Researcher: What surface does this nanobody cover on its target, the large ribosomal subunit protein uL22c of Cryptomeria japonica?

The target is MNRASTRKIRAVAKHVRMSSNKARRVAHQLRGCTYMEALSILNWMPHRACYPILKVLRSAAANAYHNMGIDKGFLFVLMAEVNEGPIFKRFRPRARGRGYPIQKPTCHISITLEDVTDSNSIMVKK

The starting binder is AVQLQASGGGFVQPGGSLRLSCAASGFTSSSYNMGWFRQAPGKEREFVSAITRLSGSTYYADSVKGRFTISRDNSKNTVYLQMNSLRAEDTATYYCAAQEFNLSDPDEFKNYWGQGTQVTVSS

In silico complex, binder last:
Amino acid sequence: MNRASTRKIRAVAKHVRMSSNKARRVAHQLRGCTYMEALSILNWMPHRACYPILKVLRSAAANAYHNMGIDKGFLFVLMAEVNEGPIFKRFRPRARGRGYPIQKPTCHISITLEDVTDSNSIMVKK
Amino acid sequence: AVQLQASGGGFVQPGGSLRLSCAASGFTSSSYNMGWFRQAPGKEREFVSAITRLSGSTYYADSVKGRFTISRDNSKNTVYLQMNSLRAEDTATYYCAAQEFNLSDPDEFKNYWGQGTQVTVSS
């Protein structure tokens, strides 16, 4: 049986002041967790990336609950992606000699949640 | 009442191994995660490792990746921390921790802490 689409909810934070590699290391570890499990782990792990990722995760779940009536208890993390954003270049002035360039990386954090409330359903992706 | 009983600490030489155990009881739901934290004297408690109950995913602090392995025996409500290649900086009191979820309000959970078990790595 070819499965009909399941409901998916995506949220994005753009221009997060953090390197994409640092955020990706945390975000990729959330794939396959339930919403509750991912929320818990982000509160325990000490990485700076946890806070912006947690905000995106909560936003996606709130949208699912408020806009689509989906019980948060049946959401899981289908995708957690981090893409490179613009790099902001700044010059740091120095008292001794000339300043030099400083690069401030950014990234975009995207989380997609999927609703799997129907126990008789076959998942769209095998 | 929720109880977490950690055991398995001891004295070991650098490069040695220890296995910690944490038995859990008293949860009002079956929806919880478990993990390990540690605290050395004069330092703040730090995350070591965690394992999720439903998905079975494992997580590690960068300082212990590749050396420590967390596992779970669901039939005994027990988690284990296999600690290999121990170093002096691993010396600390190790605490078992749990987060119990509220299925009616998934954004709410309770934190529980066990009594610590001492791990000392010294020549």
């Amino acid at each position: 049986m070819n499965r009909a689409s399941t409901r998916k909810i995506r949220a994005v934070a753009k221009h997060v002041r953090m390197s994409s590699n640092k955020a990706r290391r945390v975000a990729h570890q959330l794939r396959g967790c339930t919403y509750m499990e991912a929320l818990s782990i982000l509160n325990w792990m000490p990485h700076r990336a946890c806070y912006p990722i947690l905000k995106v995760l909560r936003s996606a779940a709130a949208n699912a609950y408020h806009n689509m009536g989906i019980d948060k208890g049946f959401l899981f993390v289908l995708m957690a992606e981090v893409n490179e954003g613009p790099i902001f270049k700044r010059f740091r002035p120095r008292a001794r000699g000339r300043g030099y360039p400083i690069q401030k990386p950014t990234c975009h954090i995207s989380i997609t949640l999927e609703d799997v409330t129907d126990s008789n359903s076959i998942m769209v992706k095998k | 009442a929720v109880q977490l009983q950690a055991s398995g600490g001891g004295f070991v030489q650098p490069g040695g191994s220890l296995r910690l155990s944490c038995a859990a009881s008293g949860f009002t739901s079956s929806s919880y995660n478990m993990g390990w934290f540690r605290q050395a004297p004069g330092k703040e408690r730090e995350f070591v490792s965690a394992i999720t109950r439903l998905s079975g995913s494992t997580y590690y602090a960068d300082s212990v990746k590749g050396r420590f392995t967390i596992s779970r025996d669901n039939s005994k409500n027990t988690v284990y921390l296999q600690m290999n290649s121990l170093r002096a900086e691993d010396t600390a009191t190790y605490y078992c921790a749990a987060q119990e979820f509220n299925l009616s309000d998934p954004d709410e959970f309770k934190n529980y802490w066990g009594q610590g078990t001492q791990v000392t790595v010294s020549s």

Modeller: It covers a mostly helical patch, including target M36, E37, S40 and W44, with each chain numbered sequentially. Every structure and binding outcome here is computed rather than measured.

Researcher: Take S to T at position 55 and S to K at 57 in CDR2, with F to L at 101 and N to D at 111 in CDR3. Binder S55 hydrogen-bonds to target E37, F101 meets M36, E37 and S40, and S57 and N111 graze C33 and W44, respectively. True or false: binding weakens.

Modeller: False, predicted binding strengthens, and this becomes the baseline. Binder T55 adds packing against target C33 and E37, K57 hydrogen-bonds to the R31 backbone, and L101 keeps only M36. The fuller CDR2 contact may help, though no substitution is isolated.

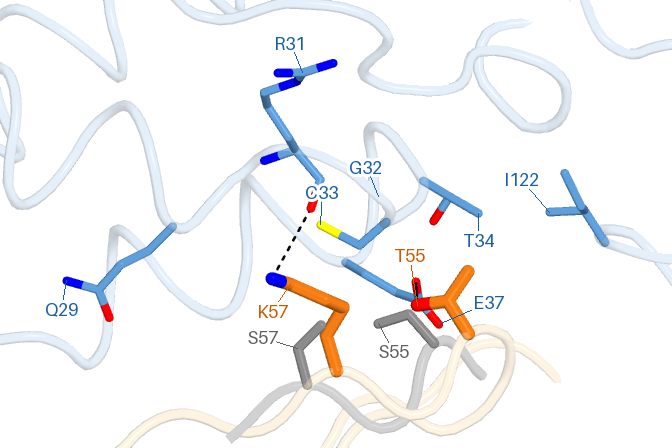
S to T at 55 and S to K at 57 near target R31, C33 and E37, with old side chains gray, new ones orange and target residues blue. Each close-up shows one of several predicted models, with close polar atoms joined by dashes; the text follows the consensus of the predictions, so the two can differ.

Researcher: Consider R to W at position 53 and L to I at 54. Binder R53 grazes target E37, and L54 bonds to it through the backbone. Does binding improve on the baseline?

Modeller: Yes, slightly, in the prediction, and both substitutions carry forward. Binder I54 keeps that bond and lies against target T34 and E37, so its branching may fit better. W53 still makes little contact.

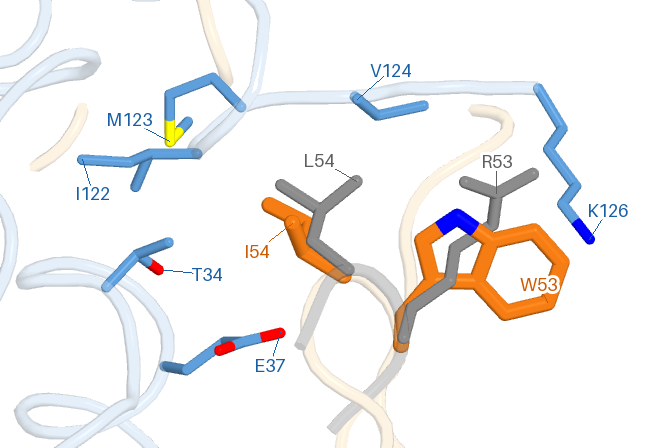
L to I at 54 and R to W at 53 near target T34 and E37.

Researcher: Try Y to G at position 59 in CDR2, with A to K at 97, Q to W at 99 and P to F at 106 in CDR3. The old residues touch, respectively, target Q29 and I41; W44; S40 and W44; and M36, K72 and G73. Does this hurt or help?

Modeller: It hurts predicted binding greatly, and the binder cannot be placed reliably. Crowding around target W44 is plausible, but there are no dependable contacts to judge by.

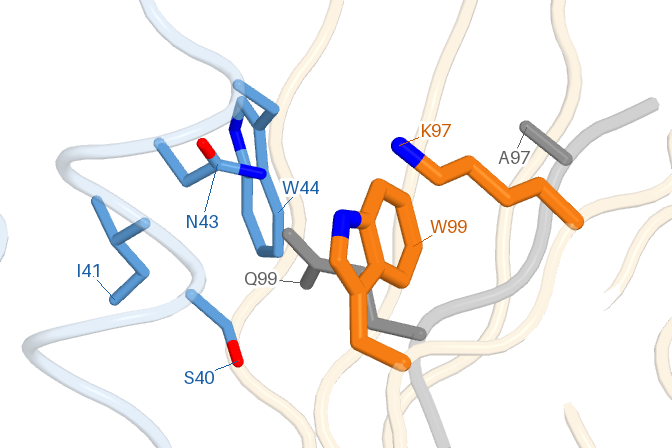
Q to W at 99 and A to K at 97 near target S40 and W44.

Researcher: Take T to V at position 55 and Q to F at 99, which hydrogen-bond to target E37 and S40, respectively. Does this mutant retain, exceed or fall short of baseline binding?

Modeller: It is predicted to fall far short. Both new side chains pack against the target, but neither can hydrogen-bond, probably leaving its polar groups poorly partnered.

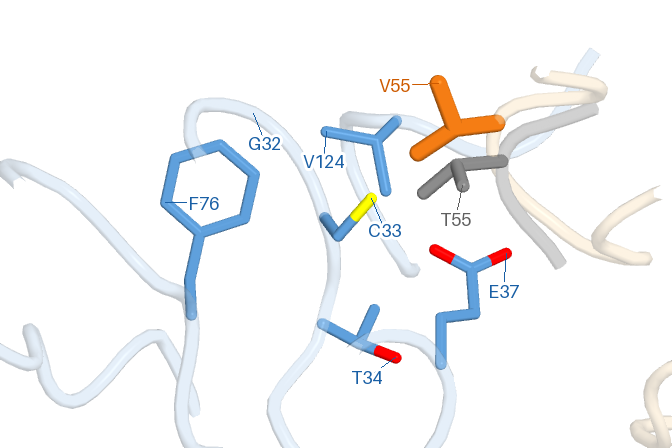
T to V at 55 near target C33, E37 and V124.

Researcher: Now N to T at position 33 in CDR1, A to V at 50 in CDR2, Y to F at 59 and P to W at 106. Binder N33 bonds to target S40 and Y59 to the Q29 backbone; A50 touches W44, and P106 touches M36, K72 and G73. True or false: binding weakens.

Modeller: True, as modelled. Binder T33 and V50 keep those partners, but F59 lacks the bonding hydroxyl and W106 finds no lasting contact. Either loss could matter.

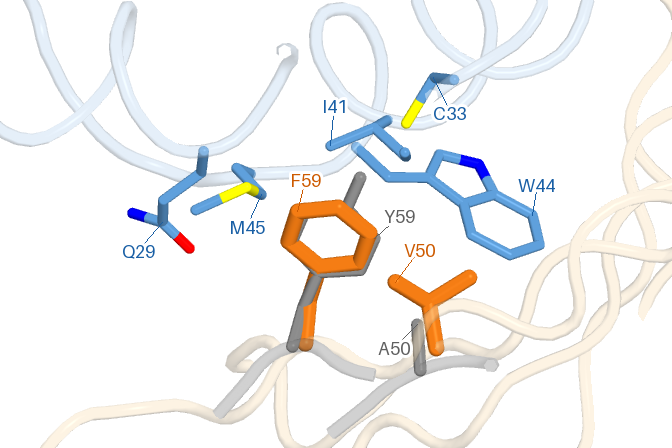
Y to F at 59 and A to V at 50 near target Q29, I41 and W44.

Researcher: Does binding improve with N to A at position 33 and L to P at 101, where the baseline contacts target S40 and M36, respectively?

Modeller: No, predicted binding is on a par, so the baseline stays. Binder A33 trades the bond to target S40 for contact with W44, perhaps an even exchange, while P101 still meets M36.

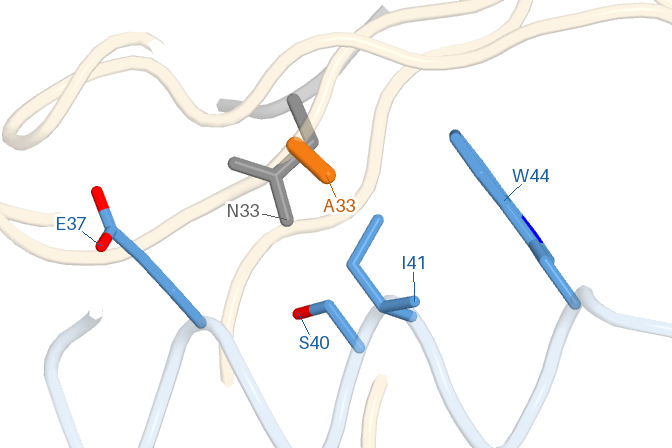
N to A at 33 near target S40 and W44.

Researcher: Take I to S at position 54, T to S at 55, L to F at 101 and L to P at 103. Binder I54 and T55 together cover target C33, T34 and E37, and both leucines touch M36. Does this hurt or help?

Modeller: It hurts computed binding. The serines keep the hydrogen bonds but lose the packing, F101 spreads onto target E37 and S40, and P103 disengages. The lost nonpolar contact may be responsible.

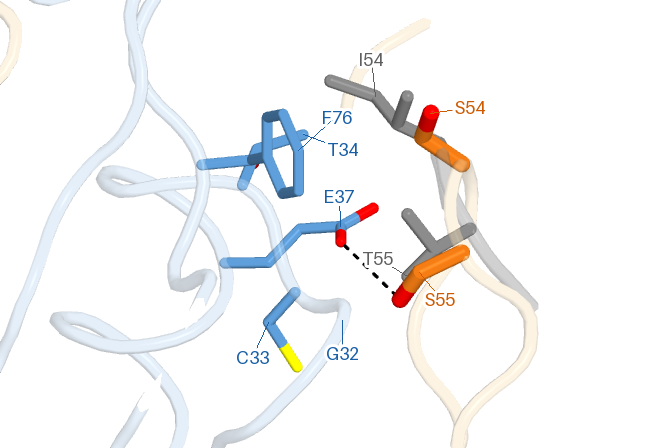
T to S at 55 and I to S at 54 near target C33, T34 and E37.

Researcher: Combine I to S at position 54, T to S at 55 and L to F at 101 with K to E at 110, a CDR3 position with no lasting contact. Does that retain, exceed or fall short of baseline binding?

Modeller: It falls short in the prediction. Binder E110 stays unengaged, and the serines again lose packing. Since L103 is intact, suspicion falls on the shared substitutions.

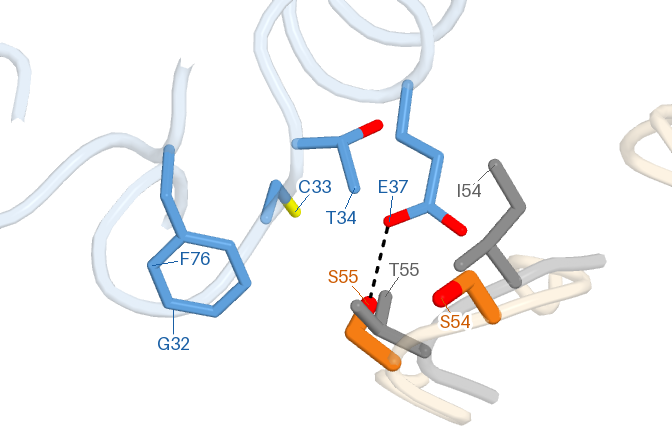
T to S at 55 and I to S at 54 beside target G32, T34 and E37.

Researcher: Take just L to F at position 101 and L to P at 103, both touching target M36. True or false: binding weakens.

Modeller: False; predicted binding barely shifts, and the baseline stays. Binder F101 meets target M36 and S40, while P103 reaches V124 through K126. This points to the serines at binder positions 54 and 55, as a pair, behind the previous two declines.

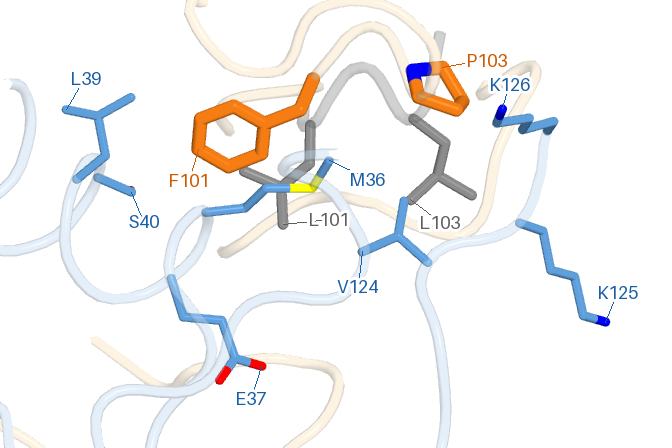
L to P at 103 and L to F at 101 near target M36, S40 and K125.

Researcher: Consider N to L at position 33, T to R at 55, K to Q at 57 and Y to I at 59. Between them, the old residues hydrogen-bond to target S40, E37, R31 and Q29. Does binding improve?

Modeller: No, modelled binding declines, and the binder shifts. Its L33 and I59 pack without hydrogen bonds, and Q57 loses target R31. Binder R55 finds new backbone partners but approaches target K125, where like charges may repel.

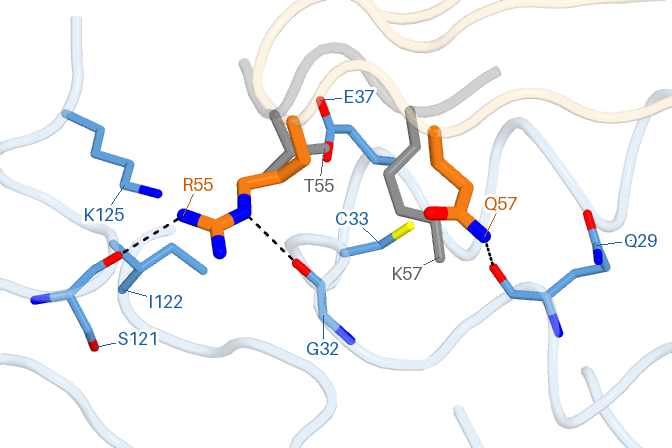
T to R at 55 and K to Q at 57 near target Q29, E37 and K125.

Researcher: In CDR2, T52 rests against target E37 and I41, while W53 skims E37. Say whether T to R at position 52 with W to N at 53 hurts or helps.

Modeller: It hurts severely, by prediction. Binder R52 bonds to the target E37 backbone, but N53 is disengaged and I54 loses its hold on T34 and E37. The long arginine may displace the loop.

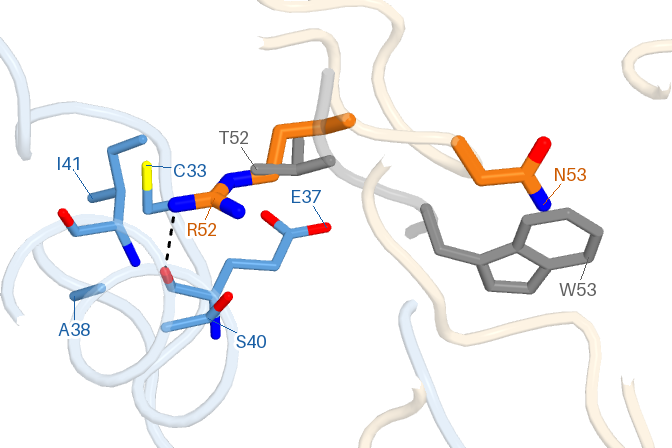
T to R at 52 and W to N at 53 near target E37 and I41.

Researcher: Try W to S at position 53, T to S at 55, K to S at 57 and L to F at 101. The CDR2 residues contact target Q29, R31, C33 and E37, and L101 touches M36. Does this retain, exceed or fall short of baseline binding?

Modeller: It is predicted to fall slightly short. Binder S57 loses the bonds to the target backbone, presumably lacking lysine's reach. A new backbone bond from S53 to target E37 may partly compensate.

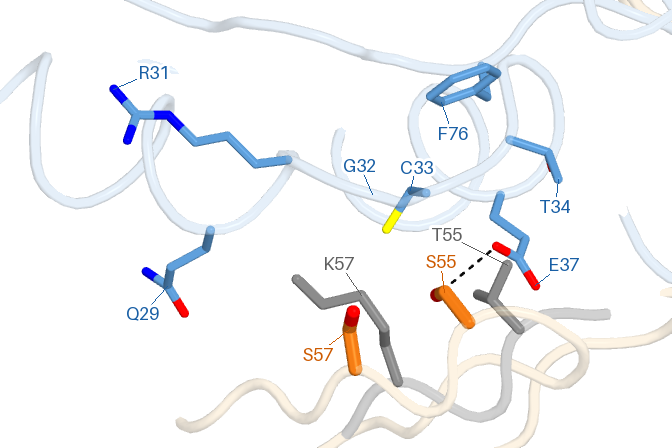
T to S at 55 and K to S at 57 near target Q29, R31 and E37.

Researcher: In CDR1, take S to T at position 31, which has no lasting contact, and N to A at 33, which bonds to target S40. True or false: binding weakens.

Modeller: False, predicted binding strengthens, making this the baseline. Binder A33 meets target W44, and Y32 settles against M36 and E37, while T31 stays unengaged. The loop may sit better, but alanine brings no gain in the mutant with P101, so the credit goes to the pair.

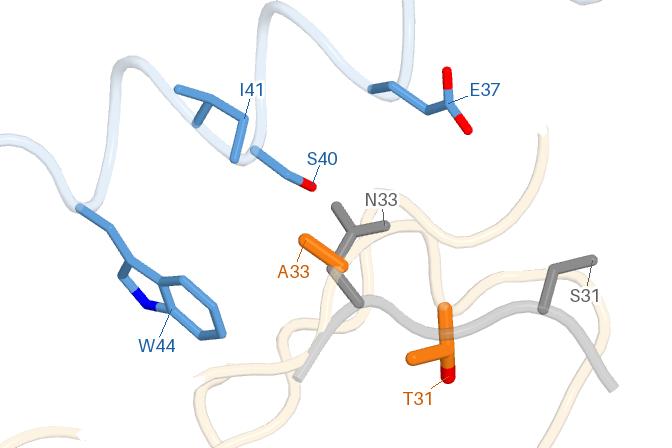
N to A at 33 and S to T at 31 near target E37, S40 and W44.

Researcher: Binder A33 now touches target W44, and L101 touches M36 and L39. Does A to N at position 33 with L to F at 101 improve binding?

Modeller: No, computed binding declines. Binder N33 regains its bond to target S40, and F101 covers M36, E37 and S40, but Y32 loses its packing. That packing may be worth more than the restored bond.

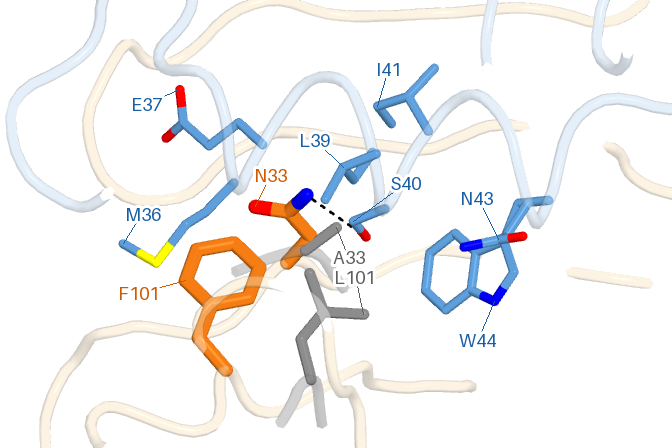
L to F at 101 and A to N at 33 near target M36, S40 and W44.

Researcher: Take Y to E at position 32, L to P at 101, S to Y at 104 in CDR3 and K to Y at 110. Binder Y32 touches target M36 and E37, L101 touches M36 and L39, and the others lack lasting contacts. Does this hurt or help?

Modeller: Neither, as predicted, and the baseline stays. Binder E32 and P101 keep target M36, and the new tyrosines remain unengaged. E32 also nears the like-charged target E37; the contacts don't explain why this is tolerated.

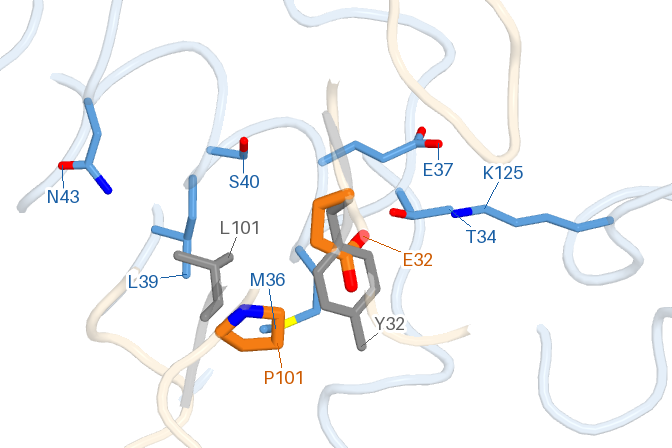
Y to E at 32 and L to P at 101 near target M36, E37 and L39.

Researcher: Which design is best overall?

Modeller: The one carrying T31, A33, W53, I54, T55, K57, L101 and D111, predicted to bind far better than the start, with a confidently modelled interface.

Its sequence is AVQLQASGGGFVQPGGSLRLSCAASGFTSSTYAMGWFRQAPGKEREFVSAITWITGKTYYADSVKGRFTISRDNSKNTVYLQMNSLRAEDTATYYCAAQELNLSDPDEFKDYWGQGTQVTVSS

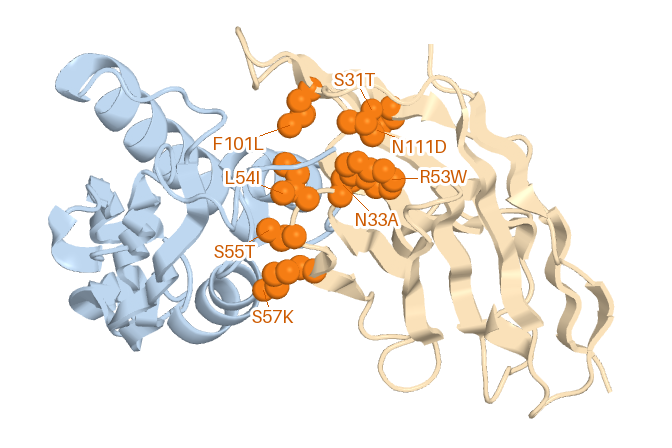
The final complex, target pale blue and binder pale orange, with side chains that differ from the start as orange spheres.

Researcher: What does this target want from a binder?

Modeller: Around target E37, the predictions favor compact, branched CDR2 residues, T52, I54 and T55, which together combine packing with hydrogen bonds. Binder K57 and Y59 supply long donors for the target backbone at Q29 and R31. Target W44 suits a pocket of aromatic framework residues, F37 and F47, and small ones, A33, A50 and A97. In CDR3, polar Q99 partners target S40 and N43, D107 forms a salt bridge with R58, and position 101 offers nonpolar contact to M36, with some freedom of shape.

The predictions disfavor serines at both 54 and 55, and mutants that put bulky residues at 52, 97 or 99 or strip hydrogen-bonding groups from 55 or 59, though these lessons come from combined substitutions.